# Nanobody substitutions at the surface of a CENP-V/GFA domain protein

The target is a CENP-V/GFA domain-containing protein from Alphaproteobacteria. The site comprises two strands near its N-terminus, the loop joining them, and neighbouring strand and loop residues.

Target sequence: MTRVFSGSCHCGSLGVRLRTTLAPSEFVPRRDSCGFCLRHAARVISDPKGWLEIAAPREATPYRFGMGITDFHLCPRCGCFVAASWIDGDHLFGVVNVNALDERDAFSAAPVITDFDAETRAEREGRRRRGWTPGRLAR

Starting nanobody (VHH) sequence: QLQLVESGGGLVQAGGSMRLSCAASGSIDGGFMGWHRQAPGKQRELVAAIRWEETKYDDSVKGRFTISRDNTKNTVYLQMNSLKVEDTAVYYCARALLERGKKIYYWGQGTQVTVSS

Predicted complex (target, then binder):
């Protein structure tokens, strides 16, 4: 059974939509221990068998730091962090911040803290190919 | 401050058609957008709403009105066909934000639609 979870930043300028067969209770949100995720109190989820669409305006420039391979989608108007993506060749993979989803409260499992600081770039890319959600930018 | 500016209203004969436009001063890509209307002496009522490709219509306008949007132009449209005198109202473009499970609305200035018999 395909489920659709929609969300946006607070002002609605950025949107996300996650298609998945998983119920909210089947997700365990993650929070990276880096300062960016901690400041946002982020709870990210992904489904490698799902489909993620990120609706972002043309004028928005994603935020990047660290290795520079991850696009963090923050709304330029209200500042909310809604999703992160990574481009691998012609493919986009992403995670969604559950806090941006309309049904955010149904994702009730406590987030697990993750620490990826010791990963090489190749290790990070491999992990994401296996675990992140394939998707696209919907402009 | 996101601004919404309606246009396209005016006088039209019953049975005619009219298209309203709502230009937003910024992105509406992820938000709830809609049209409401208010006839003299009546409460403002929802006419149509859209988010992504999903639409909702008041029963009184189903089959006659179509809401759409163009995110590249930050614009929402209301195509109104088979107009009736009872469609006469000020039409407001609205953006809705979801706050604690409730919609909070931001309104445009309104545009008058008058349907004459």

All structures and binding outcomes here are computed, and none is measured. Residues are numbered sequentially along each chain, not by an antibody scheme. Each step alters the parent sequence, meaning the best binder so far.

## Step 1: G26A/G31A

In CDR1, G26 grazes target R77, and G31 shares a backbone hydrogen bond with target G12. Carrying G26A/G31A, the binder is predicted to bind far more weakly than the parent sequence. No reliable pose emerges. Either new methyl group could restrict the loop, but their effects are not separated.

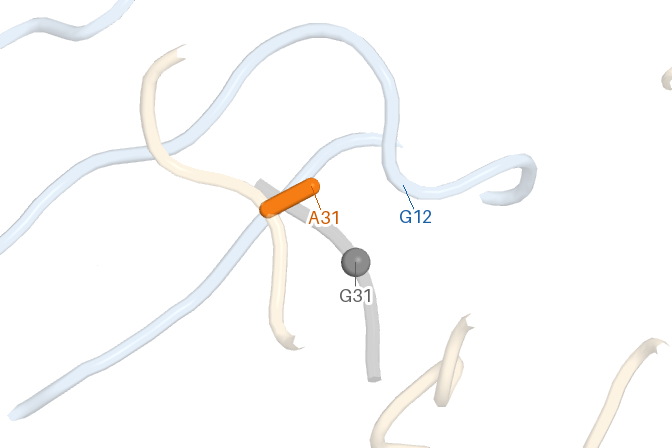
G31A beside target G12, with the old side chain gray, the new one orange and target residues blue. Here and below, any dashes link polar atoms that lie close in one sampled model; the text goes by what most predictions agree on, which may be fewer bonds.

## Step 2: L97G

L97 in CDR3 rests against target H10 and C11. The L97G variant falls far short of the parent sequence in predicted binding. It cannot be placed with confidence. Glycine probably sacrifices nonpolar contact and loosens CDR3.

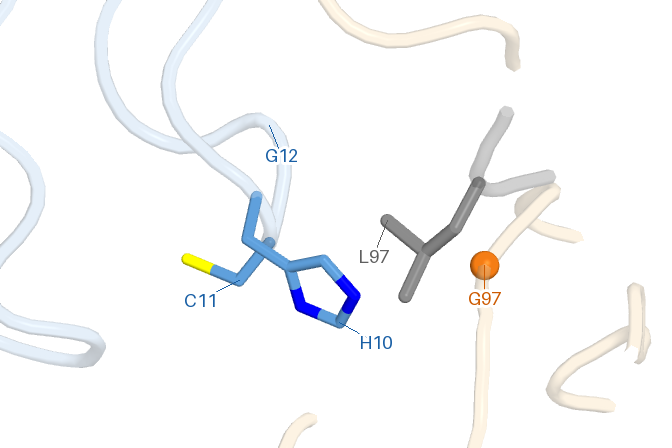
L97G, overlaid on the parent pose, near target H10, C11 and G12.

## Step 3: W52Y

W52 in CDR2 lies across target V16, R17, E53, A55 and A138. The expected consequence of W52Y is greatly weakened binding. The complex is left uncertain, suggesting that this parent depends on the broad indole surface.

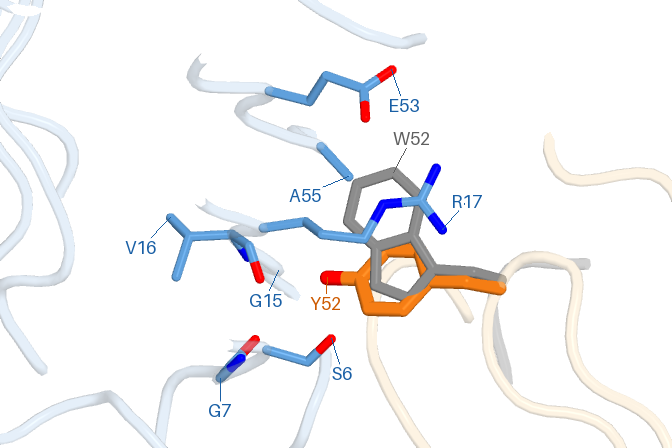
W52Y, overlaid on the parent pose, near target V16, R17 and A55.

## Step 4: G31A

G31, whose backbone bonds to target G12, now changes alone. The predicted change in binding for G31A is a decrease. No dependable pose results, and this version of CDR1 may accommodate the methyl group poorly. The loss is smaller than in step 1, implying that G26A adds to the cost there.

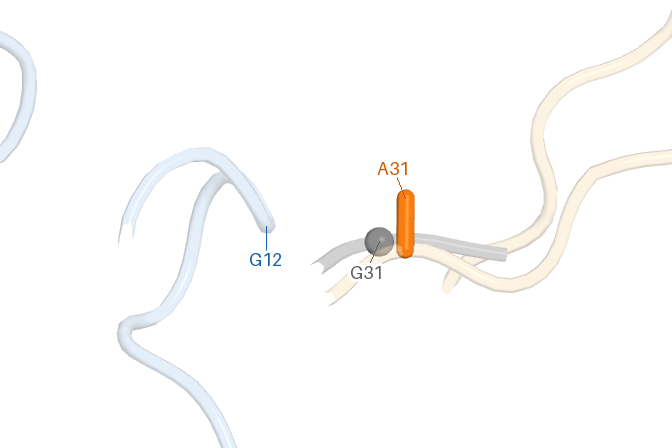
G31A beside target G12.

## Step 5: S27D/G30T

In CDR1, S27 hydrogen-bonds to target S13 and touches target P57, while G30 pairs with the backbone of target G12. With S27D/G30T, modelled binding is severely impaired relative to the parent sequence. The pose is unresolved. The new charge or the branched threonine could disturb this close backbone approach.

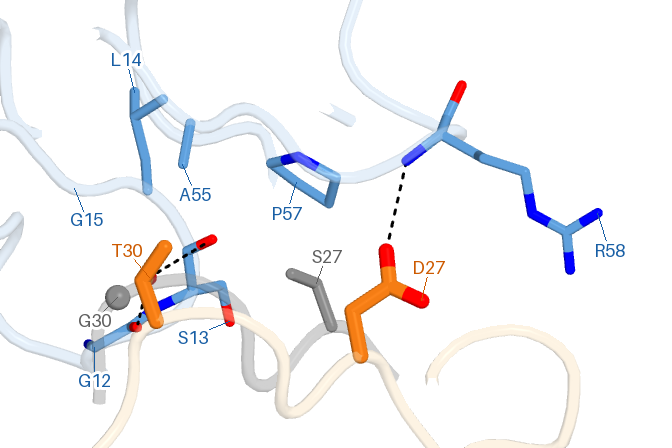
S27D/G30T near target G12, S13 and P57.

## Step 6: G26H

The parent is still the starting sequence, in which G26 scarcely reaches target R77. The G26H variant outperforms it in predicted binding and becomes the parent sequence.

H26 lies against target R77 and hydrogen-bonds to it, plausibly anchoring the start of CDR1. Binder I28 gains packing and D29 a backbone hydrogen bond, both with target G12. Binder S27 rearranges its contacts with target S13, and L97 loses its packing against target H10.

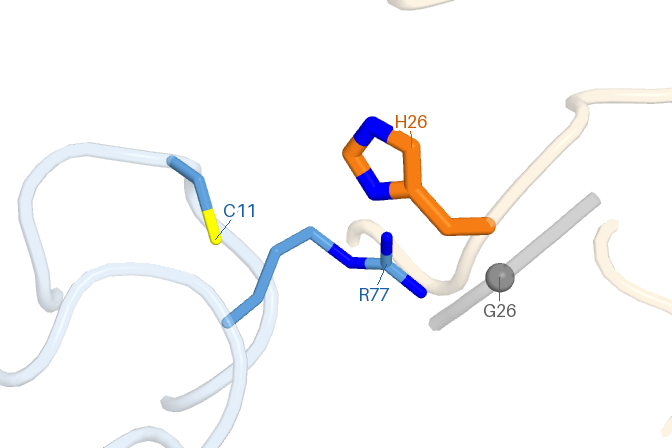
G26H near target C11 and R77.

## Step 7: W52Y

With H26 in place, W52 covers target G15, V16, R17, E53 and A55. W52Y results in much weaker computed binding. Again no convincing pose forms, so the added histidine apparently cannot offset the smaller ring.

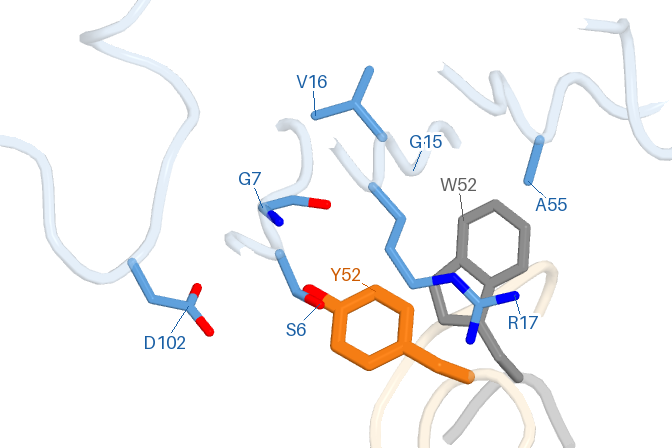
W52Y, overlaid on the parent pose, near target G15, V16 and R17.

## Step 8: D29L

D29 in CDR1 meets the target only through a backbone hydrogen bond to its G12. For D29L, predicted binding increases, and the substitution joins G26H in the parent sequence.

L29 packs against target A55, A56 and P57, and its backbone bonds to target G12 and S13, although binder S27 loses one hydrogen bond. Leucine likely suits this nonpolar patch better than a carboxylate, which is costly to remove from water.

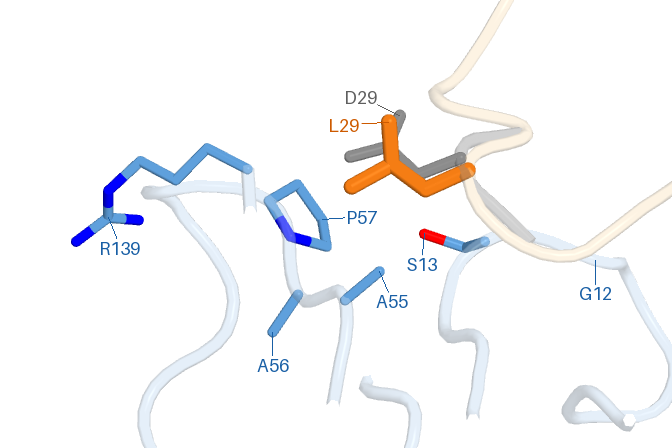
D29L near target A55, A56 and P57.

## Step 9: L97I

L97 now only brushes target H10. Carrying L97I, the binder is essentially unchanged in predicted binding, and the parent sequence stays. I97 makes no persistent target contact, and binder R95 loses a hydrogen bond to the backbone of target H10. With little direct contact at stake, a similarly sized hydrophobic residue seems sufficient.

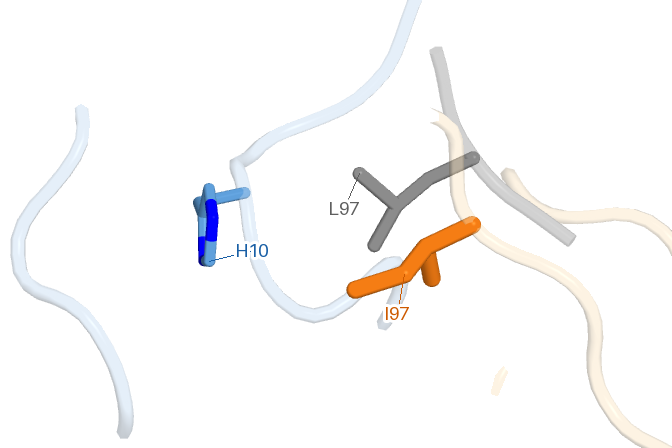
L97I beside target H10.

## Step 10: W52Y

In the G26H/D29L parent, W52 still spans target G15, V16, R17, E53 and A55. The W52Y variant's modelled binding parallels that of the parent sequence, which is retained.

Y52 leans on target R17 and hydrogen-bonds to the backbone of target G7 and V16. These polar contacts may replace the lost packing, perhaps because L29 now helps hold the binder in position.

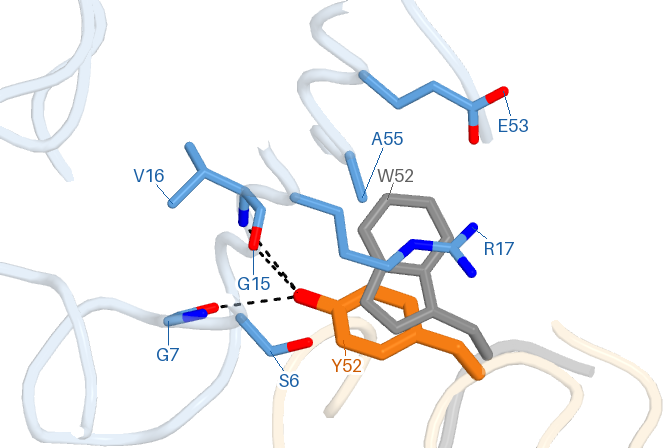
W52Y near target G7, V16 and R17.

## Step 11: W52Y/L97I

This pair replaces W52, on the target strands, and L97, at the edge of target H10. The predicted consequence is preserved binding, and the parent sequence stands. Y52 repeats its step 10 contacts, I97 skims target H10, and binder R95 again loses its bond to that residue. The two substitutions appear as neutral together as apart.

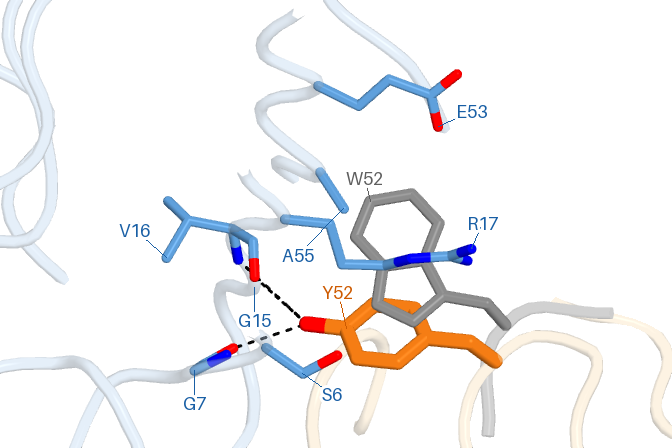
W52Y near target G7, V16 and R17.

## Step 12: G31A/W52Y

G31 bonds to the backbone of target G12, and W52 sits over the strands around target V16 and A55. The computed change in binding for G31A/W52Y is an increase, and both substitutions are carried forward.

A31 keeps the backbone bond and adds packing on target G12. Y52 contacts target S6 and R17 and bonds to the backbone of target G7 and V16. Binder R51 gains a hydrogen bond to target S8, while binder S27 shifts its contacts and L29 loses both backbone bonds. Because W52Y alone is neutral in this parent, A31 probably contributes, either itself or together with Y52. Its cost in step 4 suggests that the surrounding sequence matters.

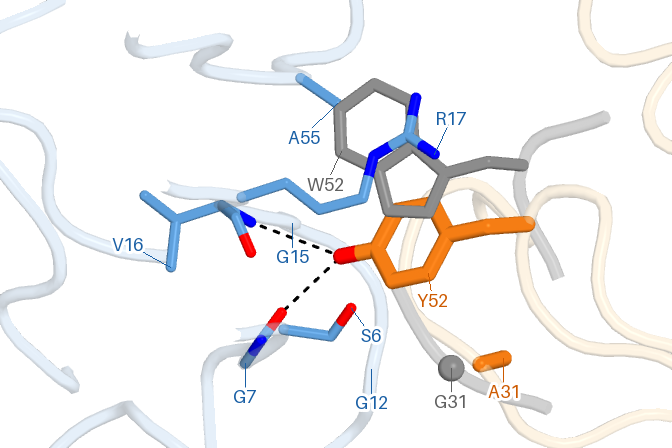
G31A/W52Y near target S6, G7, G12, V16 and R17.

## Step 13: S27Y/Y52W

S27 bonds to the backbone of target S13 and touches target P57, while Y52 bonds to target G7 and V16. With S27Y/Y52W, the binder is impaired in predicted binding relative to the parent sequence.

Y27 spreads over target S13, A55, A56 and P57, and W52 regains broad packing. However, the hydrogen bonds at both positions vanish, as does the one from binder G30 to target G12. Added bulk may displace CDR1, though neither substitution is isolated.

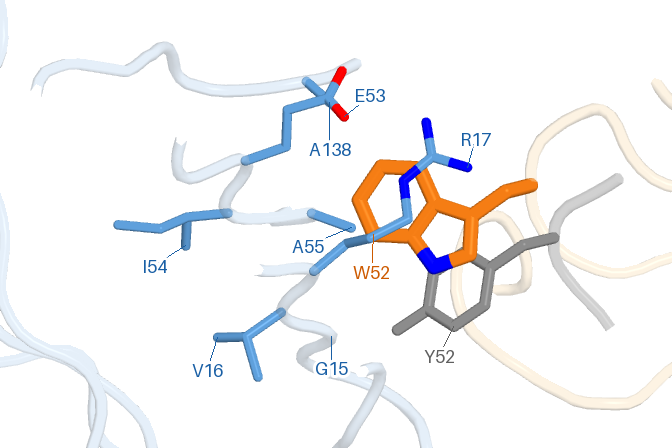
Y52W near target V16, R17, E53, A55 and A138.

## Step 14: G30Q/E99Q

G30 pairs with the backbone of target G12, and E99 in CDR3 hydrogen-bonds to target H10. The G30Q/E99Q variant greatly underperforms the parent sequence in expected binding. No trustworthy pose is obtained. Crowding at position 30, loss of charge at 99, or both could be responsible.

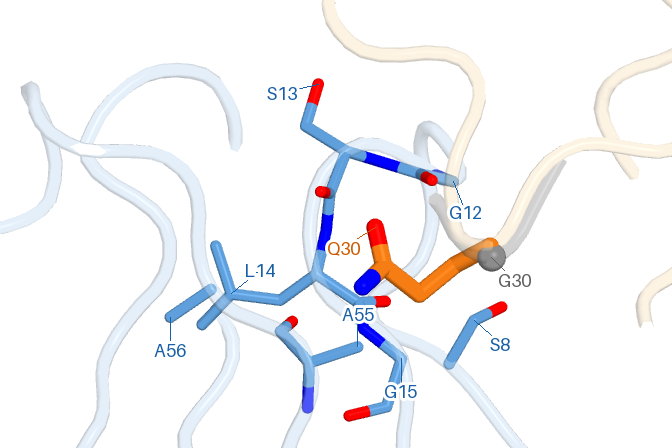
G30Q, overlaid on the parent pose, near target G12, S13 and L14.

## Step 15: L29I

L29 nestles against target A55, A56, P57 and R139. L29I leads to weakened binding in the prediction. I29 keeps the first three contacts but misses target R139, and binder A31 no longer packs against target G12. Branching nearer the backbone probably changes the side chain's reach and the loop's fit.

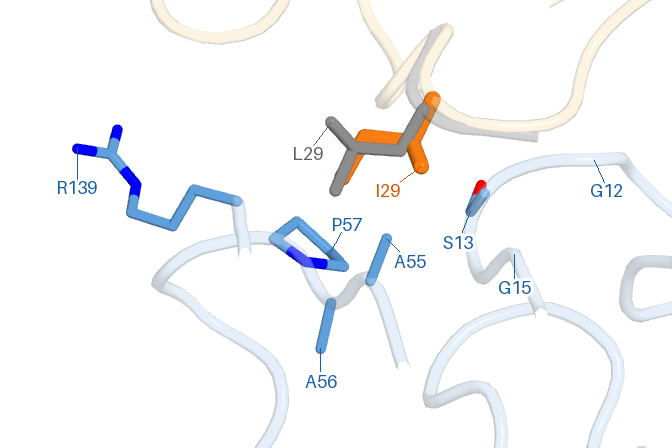
L29I near target A55, A56, P57 and R139.

## Step 16: G30S/E99S

G30 and E99 hydrogen-bond to target G12 and H10, respectively. For G30S/E99S, predicted binding shows a large decrease. S30 bonds to the backbone of target G12 and L14, and binder R95 gains a bond to target S13, but S99 has no lasting contact. The new bonds apparently cannot replace the original backbone pairing and the glutamate's reach, though each substitution's share is unknown.

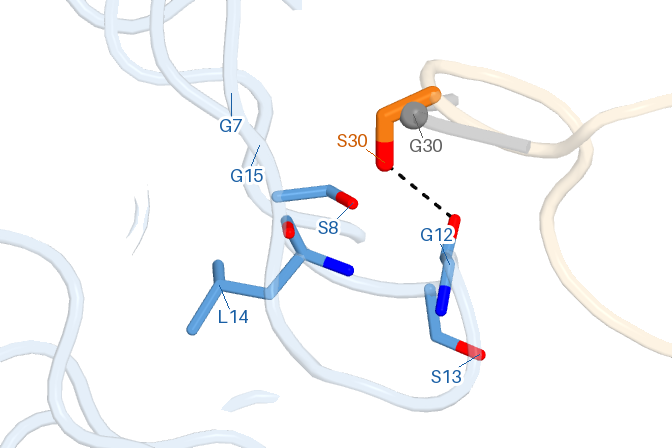
G30S near target G12, S13 and L14.

## Final design: G26H/D29L/G31A/W52Y

The step 12 variant ranks highest. Its predicted binding is far better than that of the start, and its modelled interface is moderately confident.

Final sequence: QLQLVESGGGLVQAGGSMRLSCAASHSILGAFMGWHRQAPGKQRELVAAIRYEETKYDDSVKGRFTISRDNTKNTVYLQMNSLKVEDTAVYYCARALLERGKKIYYWGQGTQVTVSS

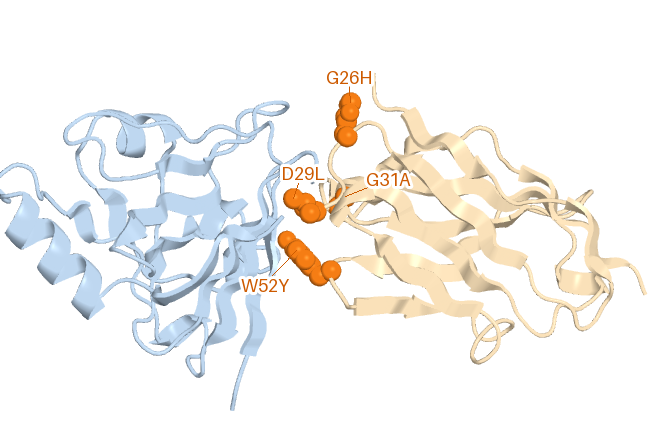
The final complex, with the target pale blue, the binder pale orange and side chains that differ from the start as orange spheres.

## What the target wants from a binder

The predictions favor a CDR1 fitted closely to target G12 and S13. Histidine at binder position 26 engages target R77, and leucine at 29 suits the target's A55–P57 patch better than aspartate or isoleucine. Small residues complete the loop: serine at 27, glycine at 30 and, alongside H26, L29 and Y52, alanine at 31.

In CDR2, the favored designs place an aromatic ring at 52 against target R17, with tyrosine matching tryptophan only once L29 is present. Binder R51 and E53, never varied, form salt bridges with target D102 and R17. In CDR3, leucine or isoleucine serves at 97, and glutamate at 99 reaches target H10.

The predictions disfavor glycine at 97, and either G31A or W52Y alone in the starting sequence. Every variant that replaces G30 also fares far worse, although each carries a second substitution that may share the cost.